Changing a nanobody against a DUF4286 family protein

The target is a DUF4286 family protein from Sphingomonadaceae, or possibly one domain of it: MASYILVVPSNAKPGQDEEYNRWYDDTHLGDLLAIPGVTKGRRFNADPASPSPPEANYLAIYEIEAEDGAEVLAELGRRAQAGEMEISPTLDTASARMMLYKAR

The starting nanobody, numbered straight along its chain rather than by an antibody scheme, is: QVQLQESGGGLVQAGGSLRLSCAASGRDFDDYNMAWFRQTPGKEREFVAAILAYLGLTLYADSVKGRLTISRGNAKNTVSLQMNVLKPDDTAVYYCAAADFSKPKEYAYWGQGTQVTVSS

The predicted pose of the binder on its target:
């Protein structure tokens, strides 16, 4: 068993932040938390006080407890492709990143 | 308005390799999941591999896992399927398909297919 975080910066498409954030808060966080091994998730806004520009306007961080974090990512992809997890058309796909870090 | 065109099919000996390519035109496919399906005569079309618009995640059917690799091509609106260690059972017509990333079960666009034949 190992601990990870999944770091997911992304933007809404231009002018669509309200619907994007509604989808993320009301649906997407819950869908991520439903994946076996995902134990916590929280969203953040980019802050103007940041010394370096944040990668995107929005950030989600998830905590994961799993034998192998890659299996959690594979299940995420399977659900998204199967339509078992709604992905809002307001997501700017080019802006989205997903970075996995394992606890030291 | 939209066309998908496969290429790279052909005859190959078992254990060999082929690289299929799909060129898309008529629109930007950045917001599309791109997939390969295959079909043998008398059977239903089966999923082979997909690359999602969502984070570039890739998915493979169990029967091809570890042997095939899907990727987006260097050229805009292209997707490739690198096929290694080919088996006679891989013989089929291979189709490129596209679905809006927010409607992932609705493959709205399909190519005409390219034949892959693997001889023993």

However plausible they look, all structures and binding effects here are computed predictions, not measurements.

The first trial is K105Q/Y107W, in the binder's CDR3. K105 rests against the target's A82, and Y107 only grazes the target's Q81. The predicted effect is positive. Q105 stays against A82 and adds a hydrogen bond to the backbone of Q81, while the larger ring of W107 settles onto Q81. Either could explain the gain, since they arrive together. This design becomes the parent, the best so far, on which the next trial is built.

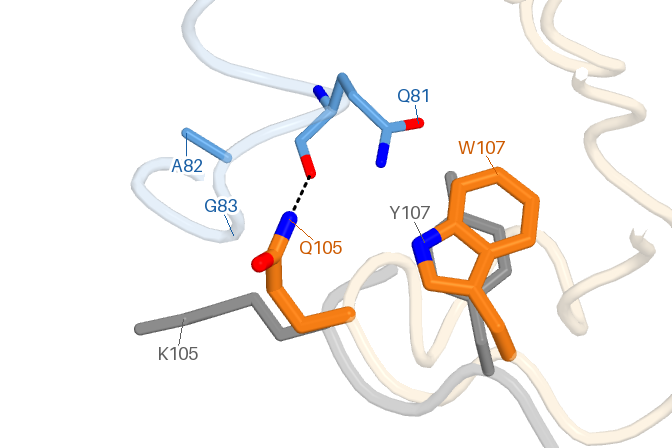
K105Q/Y107W near the target's Q81, A82 and G83, with old side chains gray, new ones orange and target residues blue. Dashes in these pictures mark polar contacts in a single prediction; the discussion ignores those that don't recur across predictions.

Trial 2 is L55I, in CDR2, where the leucine lies along the target loop of A96, R97 and M98. Predicted binding is about the same, so the parent stays. Isoleucine touches the same residues, although the binder's A53 loses contact with the target's T93, and its Y54 with L76. Rearranging a nonpolar side chain without changing its size seems to offer little here.

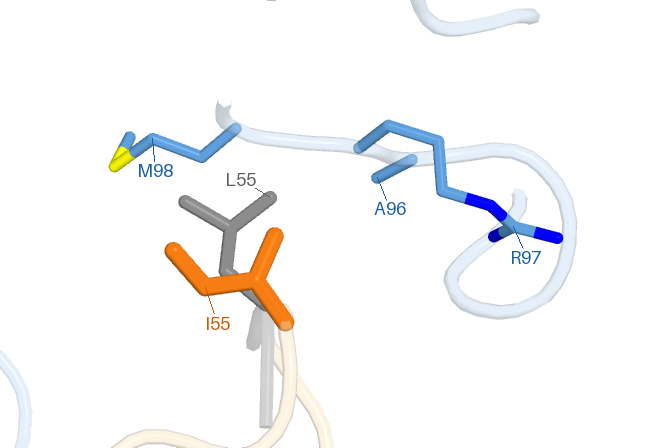
L55I beside the target's A96, R97 and M98.

Trial 3, L59V, shortens a CDR2 side chain that meets a target helix at G77, R78 and Q81. This variant is more likely to bind, by the model, and becomes the parent. Valine keeps G77 and R78 but lets go of Q81 in this structure, so added contact does not explain the gain. Perhaps a compact nonpolar group sits more comfortably against the helix.

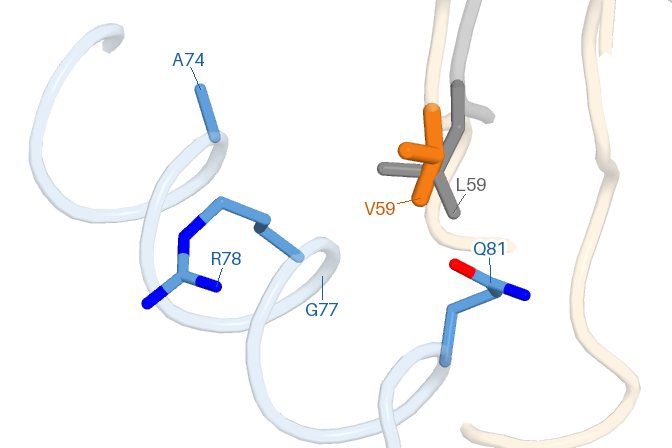
L59V with the target's G77, R78 and Q81.

Trial 4 is P104R/Q105V, in CDR3. P104 leans on the target's Q81, and Q105 bonds to that residue's backbone while touching A82. The pair is expected to hurt badly and is dropped. R104 reaches to G83 and E86, hydrogen bonding to the G83 backbone, and V105 keeps only A82. Both residues thus give up Q81, and the loop loses a proline that may have held its shape. The blame cannot be assigned to either change alone.

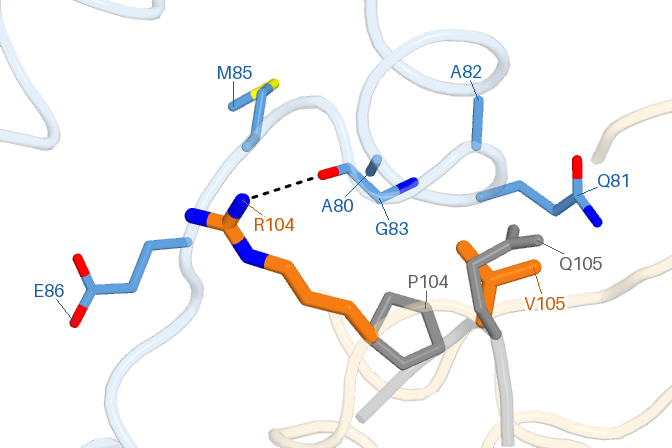
P104R/Q105V near the target's Q81, A82, G83 and E86.

Trial 5 makes L55V, at the binder leucine that lies along A96, R97 and M98. The change is expected to help, and it joins the parent. Valine touches the same target residues, so the contacts do not explain why. Since isoleucine, which branches the same way, made no difference, the smaller size is the likelier advantage.

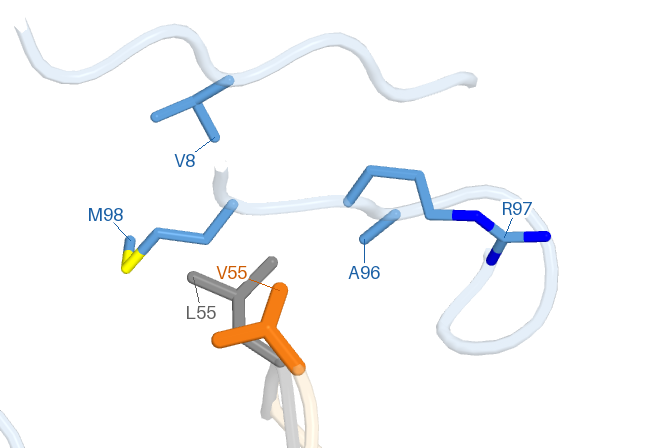
L55V beside the target's A96, R97 and M98.

Trial 6, V55E, replaces that valine, still against A96, R97 and M98, with an acid. The predicted effect is negative, and valine stays. E55 touches R97 and M98 but loses A96 and forms no salt bridge with the arginine. Elsewhere, the binder's L57 gains M98, while L52 loses A80 and V59 loses Q81, which it touches in the current parent. A charge probably pays for shedding water here without finding a partner.

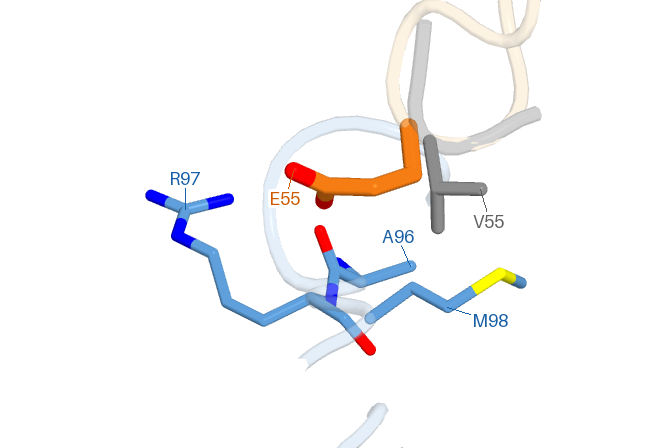
V55E beside the target's A96, R97 and M98.

Trial 7 is F101W. This CDR3 phenylalanine nestles among the target's I87, S88, P89, L91 and T93. By the model, the variant is far less likely to bind, and it is set aside. Tryptophan keeps I87, S88 and P89 but loses L91 and T93. The binder also loses D31's salt bridge with K13, D30's backbone hydrogen bond to T93 and S102's contact with P89. The ring is probably too large, pushing its neighbors off the target.

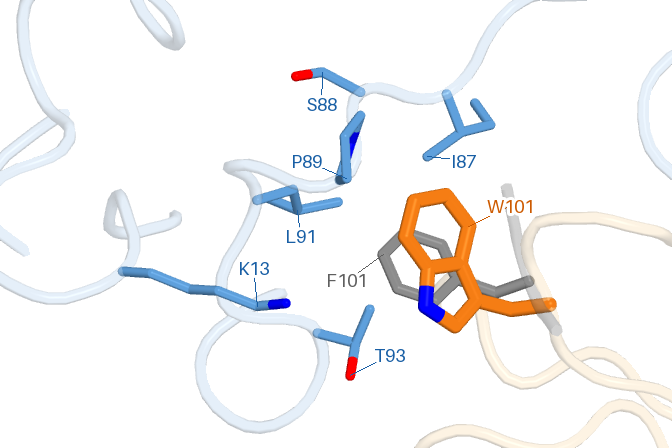
F101W among the target's K13, I87, P89, L91 and T93.

Trial 8, Q105K, restores the starting lysine in place of the glutamine that touches A82 and bonds to the Q81 backbone. The predicted effect is neutral, and the parent keeps Q105. Lysine holds on to A82 without the hydrogen bond. That bond therefore seems dispensable, which suggests that W107 supplied the gain in trial 1, although the parent has changed since then.

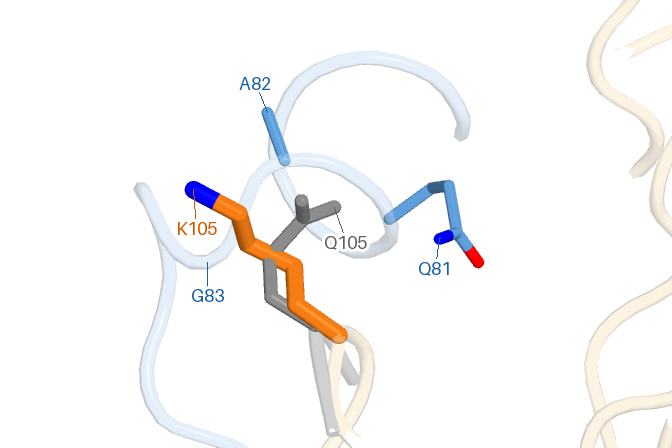
Q105K near the target's Q81, A82 and G83.

Trial 9 tries F101I, again at the ring that spans I87, S88, P89, L91 and T93. The change is expected neither to help nor to hurt, so F101 remains. Isoleucine touches only I87, while the binder's Y54 gains L76 and its V59 loses R78. So much contact goes at so little cost that nonpolar cover of I87 may be the main requirement.

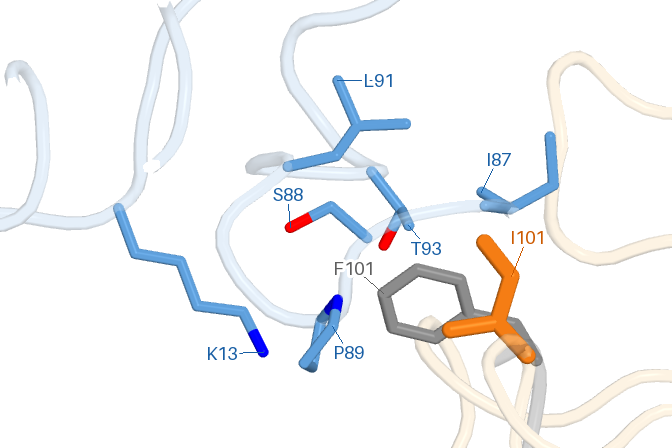
F101I among the target's I87, S88, P89, L91 and T93.

Trial 10 is D31E, in CDR1, where the aspartate forms a salt bridge with the target's K13 and a hydrogen bond with T93. The model finds binding about as likely as before, and the parent is unchanged. Glutamate preserves both interactions, though the binder's L52 loses A80. The site apparently accepts an acid of either length.

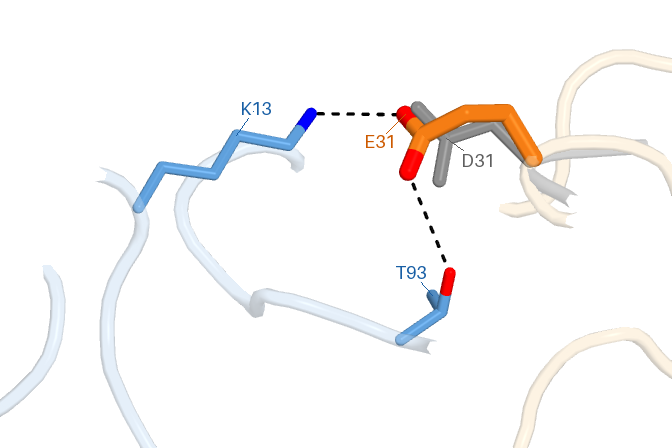
D31E with the target's K13 and T93.

In trial 11, L57W enlarges a CDR2 residue that sits against L76 and G77 of the target helix. The predicted effect is strongly negative, and the change is discarded. Tryptophan keeps those contacts and adds A80 and M98. However, the binder's Y54 no longer lies against H28 and picks up A96, and V59 loses G77 and R78. The bulky ring appears to win its contacts by displacing its neighbors.

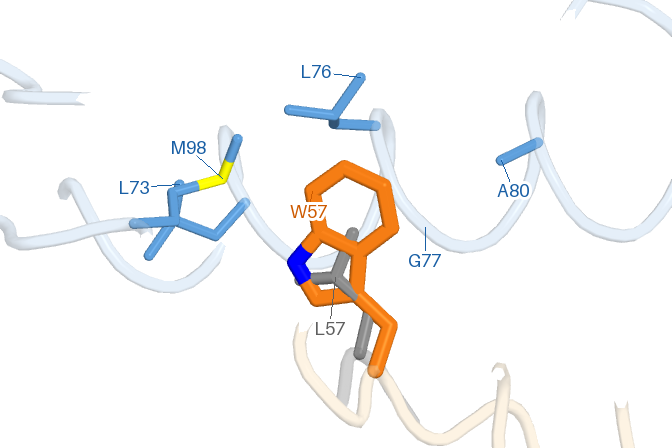
L57W with the target's L76, G77, A80 and M98.

Trial 12, F101V, puts a small branched side chain where phenylalanine covers I87 through P89, L91 and T93. Predicted binding hardly moves, and the parent stands. Like isoleucine, valine touches only I87, with Y54 again gaining L76 and V59 losing R78. An aromatic ring seems to be optional at this position.

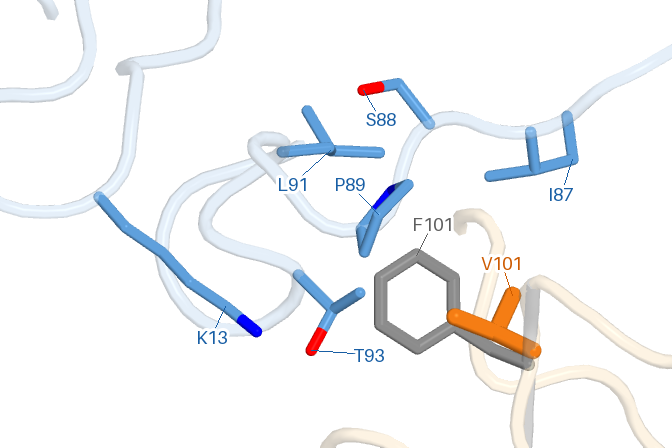
F101V among the target's I87, S88, P89, L91 and T93.

Trial 13 is Y54H, in CDR2. The tyrosine hydrogen bonds to the target's H28 and lies against H28, I87, L91 and M98. This change is expected to hurt greatly, so tyrosine stays. Histidine sits instead by T93 and A94, bonding to the side chain and backbone of T93. The binder's L57 gains M98, but V59 loses Q81 and S102 loses P89. The shorter, more polar ring probably cannot both fill the largely nonpolar pocket and reach H28.

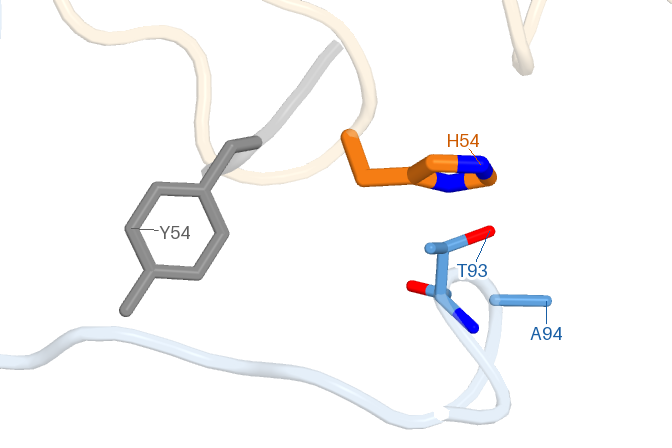
Y54H near the target's T93 and A94, with the old binder laid onto the new pose.

Trial 14 makes A50R, at a CDR2 alanine that just brushes the target's Q81. The variant is much less likely to bind, by the model, and is not kept. It cannot be placed reliably on the target, so there are no new contacts to read. A long, charged side chain may simply lack room so near the helix.

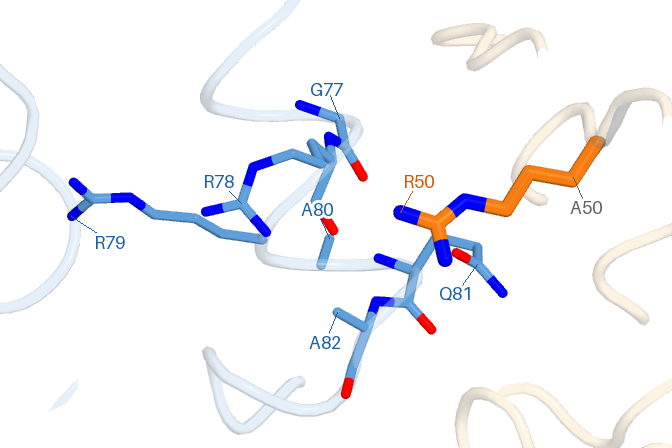
A50R near the target's G77 through A82, with the variant laid onto the parent's pose.

Trial 15 is V59Q, replacing the binder valine that rests on G77, R78 and Q81. The predicted effect is sharply negative, and V59 remains. Here too the binding arrangement is too uncertain to interpret. With valine ahead of leucine and glutamine far behind, the position seems to prefer something short and nonpolar.

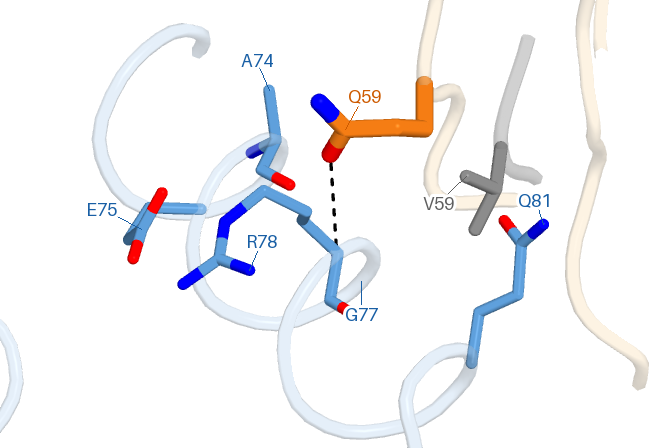
V59Q near the target's G77, R78 and Q81.

Trial 16, F101T, replaces the ring that contacts I87, S88, P89, L91 and T93. It is expected to hurt, and the parent is retained. Threonine only skims I87 and T93. It is nearly the shape of the tolerated valine, with a hydroxyl in place of a methyl, so polarity is the likely problem.

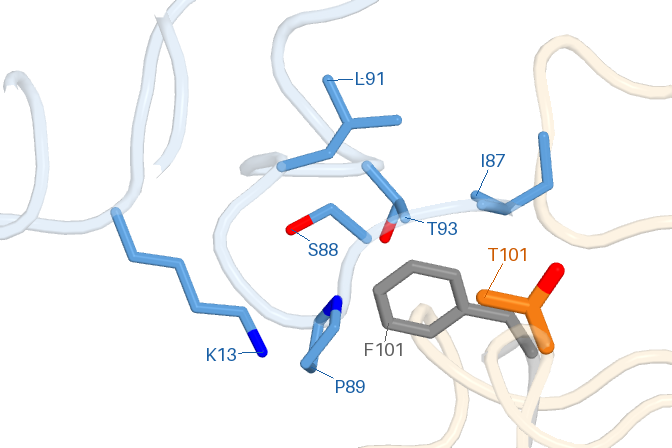
F101T among the target's I87, S88, P89, L91 and T93.

The best design overall is the parent from trial 5, carrying L55V/L59V/K105Q/Y107W. Its interface is modelled with confidence, and it is predicted to be far more likely to bind than the starting nanobody. Its sequence is: QVQLQESGGGLVQAGGSLRLSCAASGRDFDDYNMAWFRQTPGKEREFVAAILAYVGLTVYADSVKGRLTISRGNAKNTVSLQMNVLKPDDTAVYYCAAADFSKPQEWAYWGQGTQVTVSS

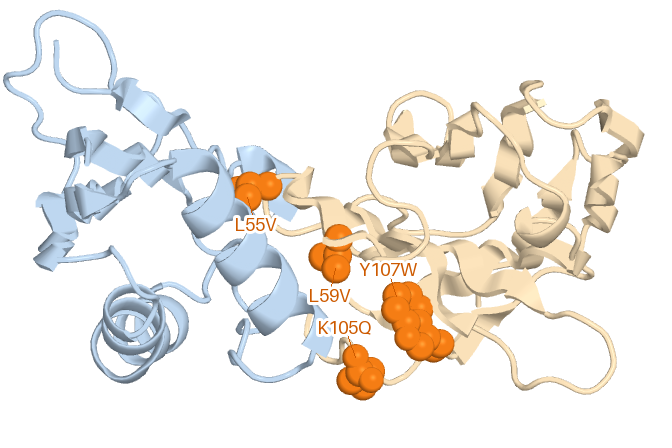
The final complex, with the target pale blue, the binder pale orange and side chains that differ from the start as orange spheres.

Against this target, the predictions favor a close, mostly nonpolar fit from CDR2 and CDR3. Keep the binder's Y54, which reaches the target's H28 amid I87, L91 and M98. Position 101 needs a nonpolar side chain against I87, with phenylalanine, isoleucine and valine all serving. Valine is favored at 55, along A96 to M98, and at 59, on the helix, while 57 does better with leucine and 50 with alanine than with the larger residues tried. Either acid at 31 pairs with the target's K13. Around the target's Q81, keep P104 and W107, though neither was tested alone, with glutamine or lysine at 105.

The predictions disfavor bulk at 50, 57 and 101, polar or charged groups at 55, 59 and 101, histidine at 54, and the pair P104R/Q105V. A new contact or hydrogen bond is worth little here if the surrounding residues lose their places.